Scientist: An aromatic ring, a tyrosine on one of the target's strands, sits in this site among charged neighbours. The target is a lipocalin-like domain-containing protein from Flavobacteriaceae, and the binder is a nanobody.

The target sequence is: MIQKLQKITTLLVLMMVLSGCTNNPEDYLEHLEGYWEIERVILNDGSTKEYSYNDTVDFISLEDSQTGIRKKMKPNFMGTFETSKDAENFTIKIENDSMNVYYKTPFDTWKETVLLATKNQLKVINKNNAIFLYKRYKPININ

The starting binder is: QVQLQESGGGLVQPGGSLRLSCAASGTILGFYEMGWYRQAPGKERELVASIKPGGRKKYAESVEGRFTISRDNVKNTLYLQMNSLKPEDTAMYYCRDEDSDSWGQGTQVTVSS

Modelled complex:
Amino acid sequence: MIQKLQKITTLLVLMMVLSGCTNNPEDYLEHLEGYWEIERVILNDGSTKEYSYNDTVDFISLEDSQTGIRKKMKPNFMGTFETSKDAENFTIKIENDSMNVYYKTPFDTWKETVLLATKNQLKVINKNNAIFLYKRYKPININ
Amino acid sequence: QVQLQESGGGLVQPGGSLRLSCAASGTILGFYEMGWYRQAPGKERELVASIKPGGRKKYAESVEGRFTISRDNVKNTLYLQMNSLKPEDTAMYYCRDEDSDSWGQGTQVTVSS
């Protein structure tokens, strides 16, 4: 009786701690927008590719809490970007406590899952289990 | 070092208007989320308005419809247009770079008859 109660109490405490320490996917919405620079790709086999310089960055903009666009852009020395006419529309769905980003073109759809989104870091995983780590774009300081 | 300098505060009668400016250096404000905050005496600092890099804006309920946040990326300056001012808008107003967590020193807005 006492050992059963101690085990139940210990399990309840563990559940409370786990619930209180998890990241909430809805918090990622506050950080998705802006200019992102690819830093690292981790492939399914664990091999990695590091990026120290990039010709382009990804721009993410939300129309509302569920829809937005993503564009590739090229920075210039004036601190602005050459924009592309082409943009990928996406829809965000929170499913099973995961933030899924569904991209749509006229001929195709695909999904990425956001693993982390903070002020300075964006981590996503695709269907092939490749993990893409982005950092918030910081132009070379010329001031 | 990100530096933010607010200006445009002052004394104004109820129903009046003011335009606050925040000049930025050490950053390119168009790349980051920017915000206006205010702090009235005896109260906590509160978000008034914010603008995302793509131009999406958010407002506190108490100022929506009266205040407009905007930016000029050529001048690297953030603005807050404040219309239909009320005594409750009296506060120190601060510009913030949400990426670096940098603050300006503030500009006083006083709405009094």

How do they meet?

Colleague: All the structures and binding effects here are computed, not measured, and may be mistaken. Numbering is sequential along each chain, with no antibody scheme. That tyrosine is target Tyr35, touched by binder Phe31 in CDR1 and Pro53 in CDR2. Basic CDR2 residues pair with target glutamates, and CDR3 aspartates with target lysines.

Scientist: One mutant takes binder Gly30 to Ile, Lys52 to Leu and Arg56 to Trp. Gly30 grazes target Tyr35, while Lys52 and Arg56 form salt bridges with target Glu30 and Glu33, respectively. Is this harmful or helpful to the complex?

Colleague: Harmful, by prediction. Both bridges go and the binder shifts, with Trp56 lying against target Leu29 and Glu30. Leu52 makes only faint contact, and Ile30 none that lasts. Hydrophobic groups probably suit this acidic patch poorly.

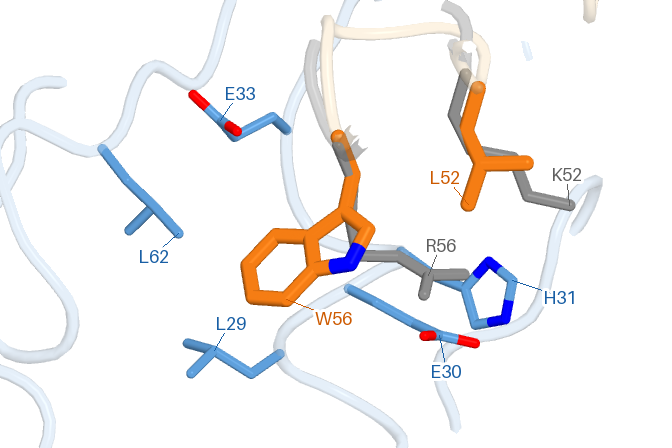
Binder Arg56 to Trp and Lys52 to Leu, with the old binder overlaid on the new pose, old side chains gray, new ones orange, and target residues including Glu30 and Glu33 blue. Only one of the repeated predictions is pictured each time, with dashes for its possible hydrogen bonds; the text goes by what most predictions agree on, which may be fewer bonds.

Scientist: Binder Ile28 rests on target Gly79 and Pro139, Phe31 nestles among target Tyr35, Phe81 and Tyr137, and Gly54 skims target Phe59 and Ser61. Does combining Ile28 to Phe, Phe31 to Tyr and Gly54 to Ser disrupt association?

Colleague: Yes, predicted association is severely disrupted. No reliable pose emerges, so crowding at the aromatic patch is only a guess.

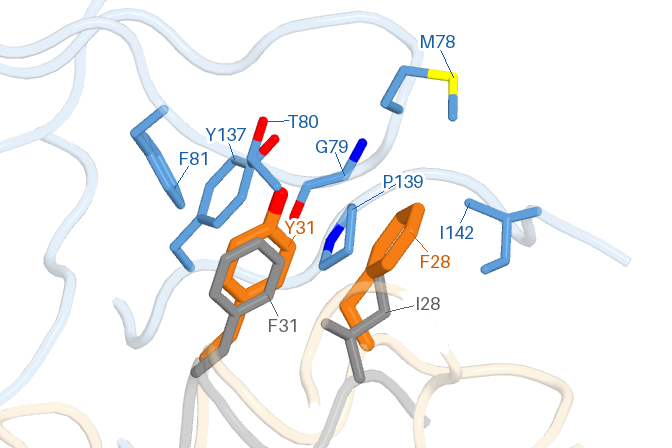
Binder Phe31 to Tyr and Ile28 to Phe, with target Gly79, Phe81, Tyr137 and Pro139.

Scientist: Binder Glu98 in CDR3 makes a backbone hydrogen bond to target Lys119. Would Glu98 to Met with Gly54 to Ala disrupt binding?

Colleague: Yes, modelled binding suffers greatly. The binder's placement becomes uncertain, and neither substitution can be singled out.

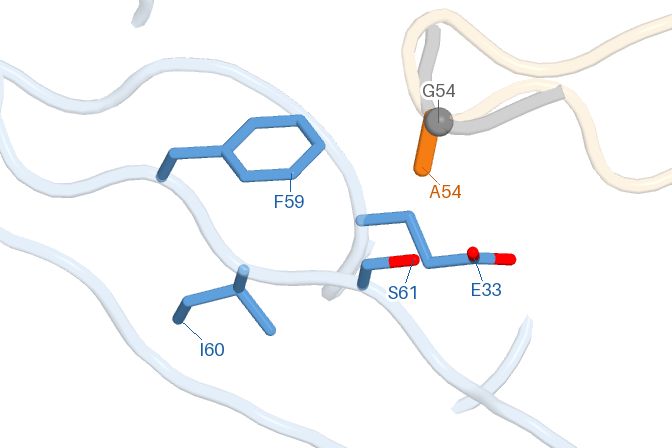
Binder Gly54 to Ala, overlaid on the earlier pose, with target Glu33, Phe59 and Ser61.

Scientist: Back at the binder's contacts with target Tyr35 and Phe59, is Gly30 to Ser with Phe31 to Tyr and Gly54 to Ser deleterious?

Colleague: Yes, it is predicted to be strongly deleterious, leaving no dependable pose. Burying the added hydroxyls could be costly.

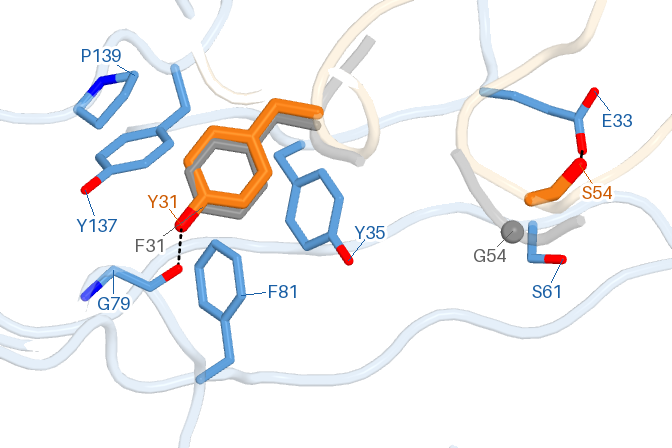
Binder Phe31 to Tyr and Gly54 to Ser, with target Tyr35, Ser61 and Phe81.

Scientist: Is binder Glu98 to Gln alone, at that backbone bond to target Lys119, harmful or helpful?

Colleague: Harmful, as computed. Gln98 only brushes the lysine, and binder Lys52 loses its salt bridge to target Glu30. Removing a negative charge near the target lysine may loosen the fit.

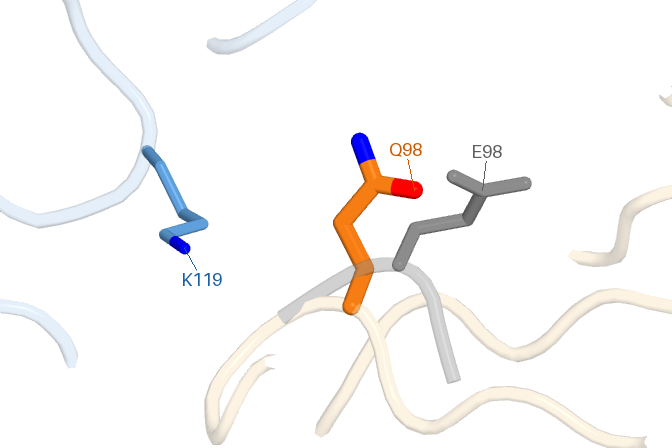
Binder Glu98 to Gln, with target Lys119.

Scientist: Binder Tyr32 leans on target Arg136 and hydrogen bonds to the backbone of target Tyr137. Does Tyr32 to Asp with Phe31 to Tyr and Gly54 to Ala disrupt association?

Colleague: Yes, expected association falls sharply, and no trustworthy arrangement is found. A short aspartate may be unable to replace the ring's packing, though the other substitutions could matter as much.

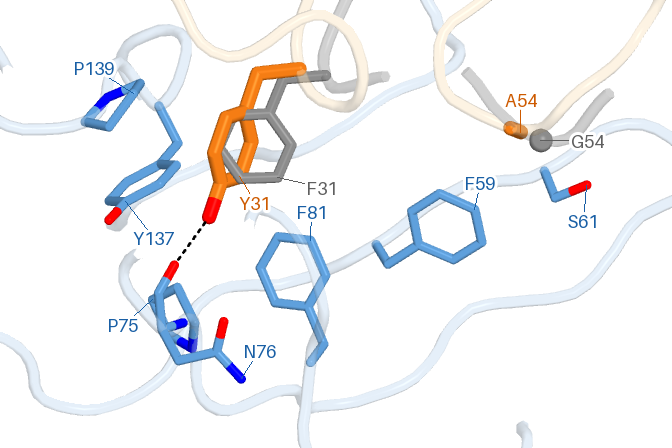
Binder Phe31 to Tyr and Gly54 to Ala, with target Phe59, Phe81 and Tyr137.

Scientist: Would binder Phe31 to Asp and Tyr32 to Asn, replacing both rings beside target Tyr137, disrupt binding?

Colleague: Yes, predicted binding is far worse, with no clear pose. A carboxylate is costly to strip of water, so it probably fits badly among the target's rings.

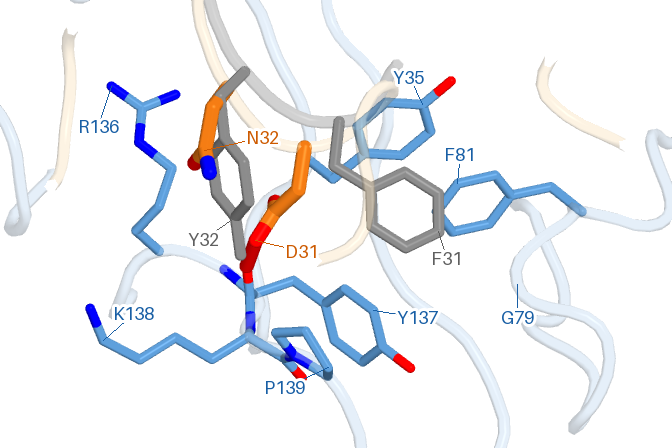
Binder Phe31 to Asp and Tyr32 to Asn, with target Tyr35, Phe81, Arg136 and Tyr137.

Scientist: Binder Asp101 forms a salt bridge with target Lys119. Is Asp101 to Asn with Gly54 to Ala deleterious?

Colleague: Yes, highly so in the predictions, which cannot place the binder reliably. An amide cannot keep that charge pair, but the alanine may contribute too.

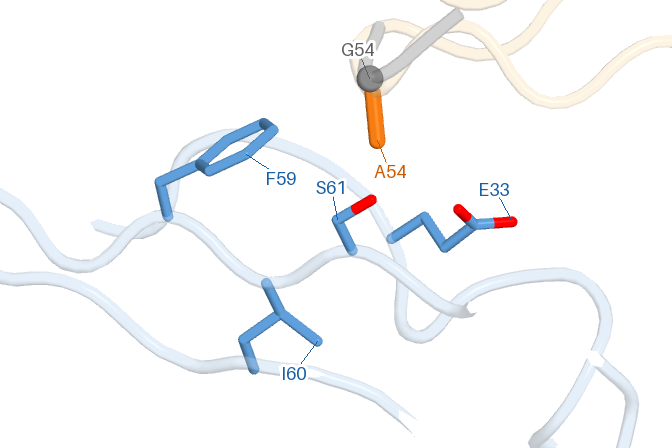
Binder Gly54 to Ala, laid onto the earlier pose, with target Phe59, Ile60 and Ser61.

Scientist: The binder's own Glu33 lightly touches target Glu30. Is Glu33 to Leu with binder Gly30 to Pro and Gly54 to Arg harmful or helpful?

Colleague: Very harmful, as modelled, and the pose is unresolved. Proline restricts the backbone and arginine is bulky, so either loop might be distorted.

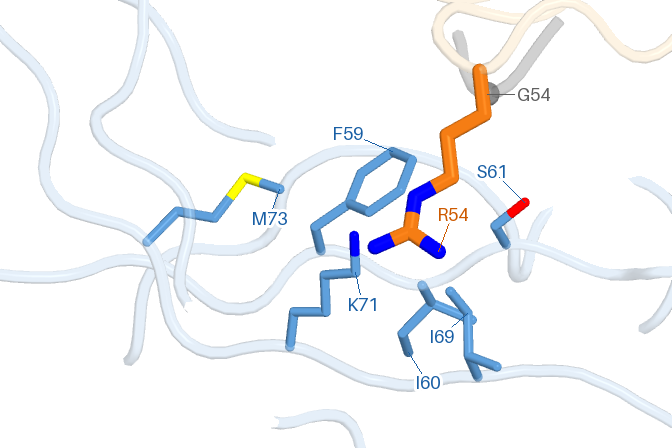
Binder Gly54 to Arg, overlaid on the earlier pose, with target Phe59, Ser61 and Lys71.

Scientist: Binder Ser100 has no lasting target contact, while Glu98 bonds to target Lys119. Does Glu98 to Asp with Ser100 to Asp disrupt association?

Colleague: Yes, computed association is heavily disrupted. There is no credible pose to explain it, though another charge may unsettle an already acidic CDR3.

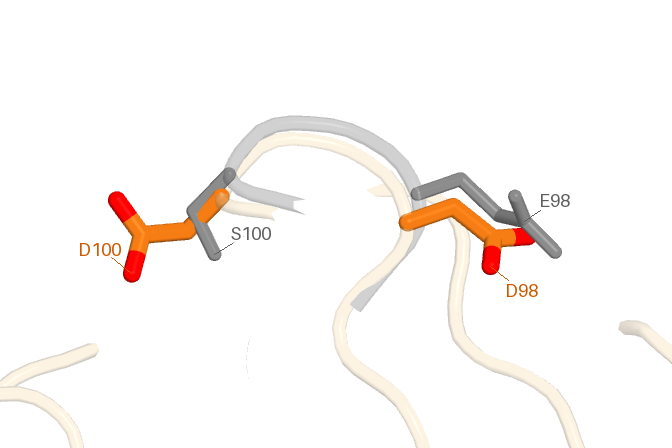
Binder Glu98 to Asp and Ser100 to Asp, with no target residue close enough to draw.

Scientist: Binder Lys52 engages both the backbone and the carboxylate of target Glu30, and lies against target Glu33. Would Lys52 to Pro disrupt binding?

Colleague: Yes, this alone makes predicted binding far worse, with no convincing pose. Proline has neither lysine's reach nor its charge, and may also bend CDR2.

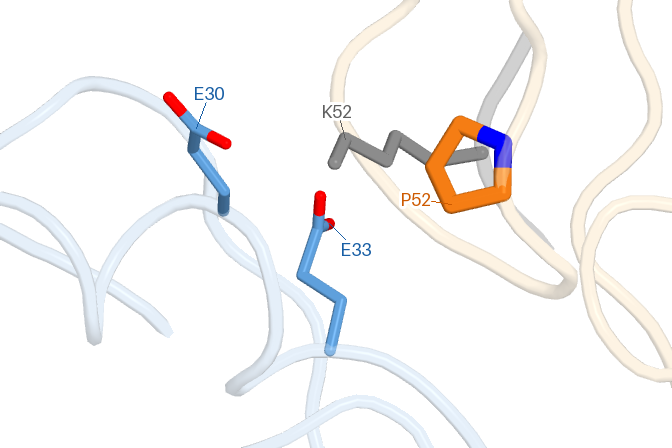
Binder Lys52 to Pro, with target Glu30 and Glu33.

Scientist: Is binder Phe31 to Ser at the target's aromatic patch, with Gly54 to Ala beside target Phe59, deleterious?

Colleague: Yes, the expected loss is large, and the binder finds no definite position. A small, polar serine probably leaves that patch uncovered.

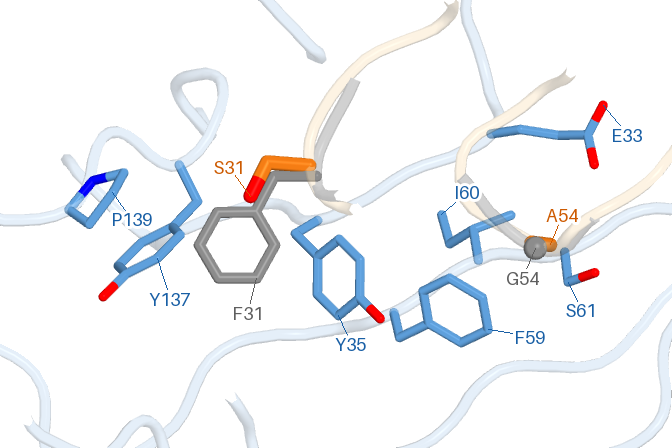
Binder Phe31 to Ser and Gly54 to Ala, overlaid on the earlier pose, with target Tyr35, Phe59 and Tyr137.

Scientist: Binder Asp99 forms a salt bridge with target Lys138. Is Asp99 to Thr with Gly54 to Thr and Glu98 to Asp harmful or helpful?

Colleague: Helpful, by prediction, and this mutant replaces the starting binder as the working design. Thr54 hydrogen bonds to target Glu33 and fits against target Phe59 and Ser61, while binder Arg56 gains a bond to the backbone of target Leu62. Thr99 trades the salt bridge for a backbone hydrogen bond to target Asn120 and contact with target Arg136.

Asp98 only grazes target Lys119, and binder Lys52 loses its salt bridge, much as with Gln98. Here the threonines, which offer both polar and nonpolar surface, may outweigh those losses, though no substitution is isolated. The contacts don't explain why the Ala54 and Ser54 mutants fare so badly.

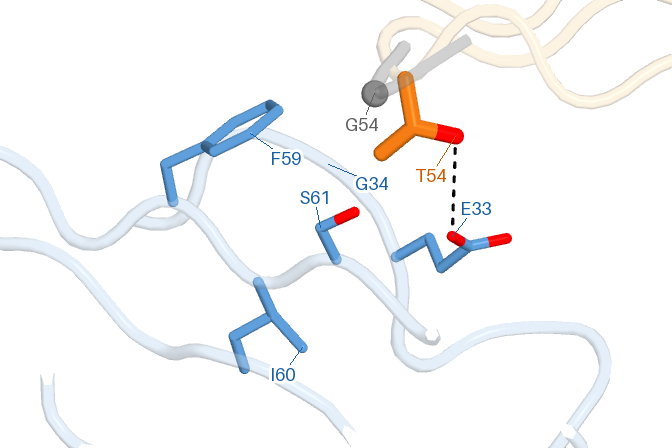
Binder Gly54 to Thr, with target Glu33, Phe59 and Ser61.

Scientist: Binder Gly30 still skims target Tyr35. Does Gly30 to Met disrupt association?

Colleague: No, predicted association is promoted, and Met30 joins the working design. It touches that tyrosine just as lightly, so the contacts leave the gain unexplained.

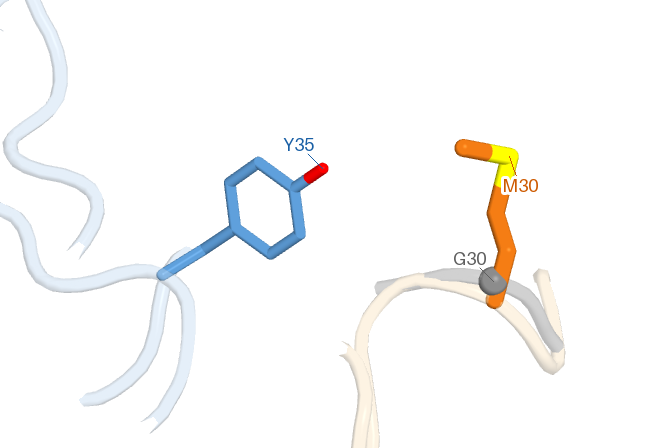
Binder Gly30 to Met, with target Tyr35.

Scientist: Binder Phe31 now rests on target Tyr35, Phe81, Tyr137 and Pro139, and Tyr32 bonds to the backbone of target Tyr137. Would Phe31 to Met with Tyr32 to Asn disrupt binding?

Colleague: Yes, modelled binding is worse, so neither is kept. Met31 retains the same partners, but Asn32 gives up the hydrogen bond and lies on target Pro139. Binder Thr99 also loses its hold on target Asn120 and Arg136. Those lost contacts are a plausible cause.

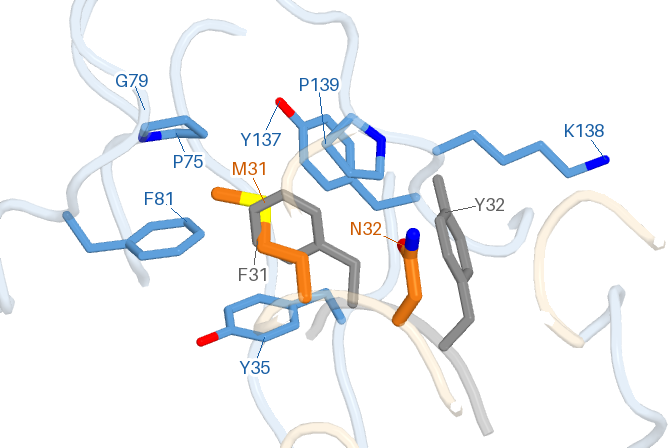
Binder Phe31 to Met and Tyr32 to Asn, with target Tyr35, Phe81, Tyr137 and Pro139.

Scientist: Binder Leu29 has no stable target contact, and Phe31 covers that same patch. Is Leu29 to Ile with Phe31 to Leu deleterious?

Colleague: No, it is predicted to be advantageous, and both enter the working design. Leu31 keeps the ring's partners, while Ile29 still makes no lasting contact. The patch apparently accepts an aliphatic side chain, but the contacts don't show which substitution brings the gain.

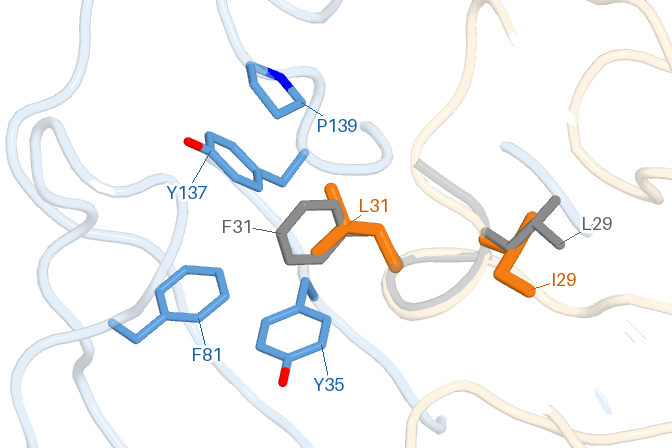
Binder Phe31 to Leu and Leu29 to Ile, with target Tyr35, Phe81, Tyr137 and Pro139.

Scientist: Which design is best overall?

Colleague: That one, carrying Leu29 to Ile, Gly30 to Met, Phe31 to Leu, Gly54 to Thr, Glu98 to Asp and Asp99 to Thr. It is predicted to be far better than the start, and its interface is modelled with confidence.

Its sequence is: QVQLQESGGGLVQPGGSLRLSCAASGTIIMLYEMGWYRQAPGKERELVASIKPTGRKKYAESVEGRFTISRDNVKNTLYLQMNSLKPEDTAMYYCRDDTSDSWGQGTQVTVSS

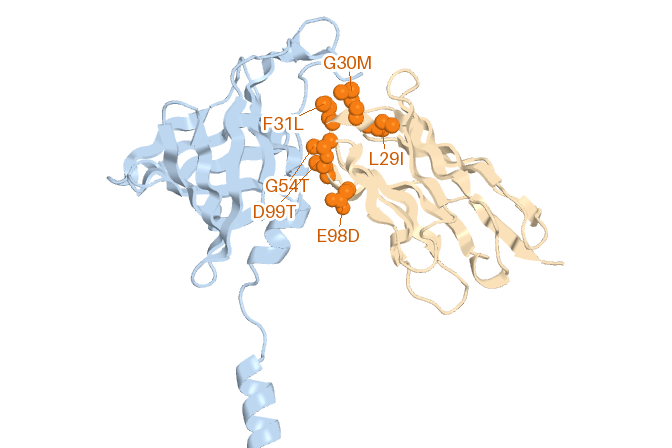
The whole final complex, with the target pale blue, the binder pale orange and the side chains that differ from the start as orange spheres.

Scientist: What does this target want from a binder?

Colleague: In CDR1, the predictions favor a hydrophobic side chain such as leucine at position 31, against target Tyr35, Phe81, Tyr137 and Pro139. Beside it they favor Met30 over glycine, and Tyr32 bonded to the target backbone.

In CDR2, they favor basic Lys52, Arg56 and Lys58 facing target Glu30 and Glu33, with Pro53 on target Tyr35 and Thr54 supplying both packing and a hydrogen bond. In CDR3, the favored design pairs Asp101 with target Lys119 and sets Thr99 by target Asn120 and Arg136.

They disfavor binder Pro52 and Gln98 individually. They also disfavor polar residues at 31, replacing Tyr32, neutralizing Asp101 and making the basic CDR2 residues hydrophobic, although those warnings rest on combined substitutions.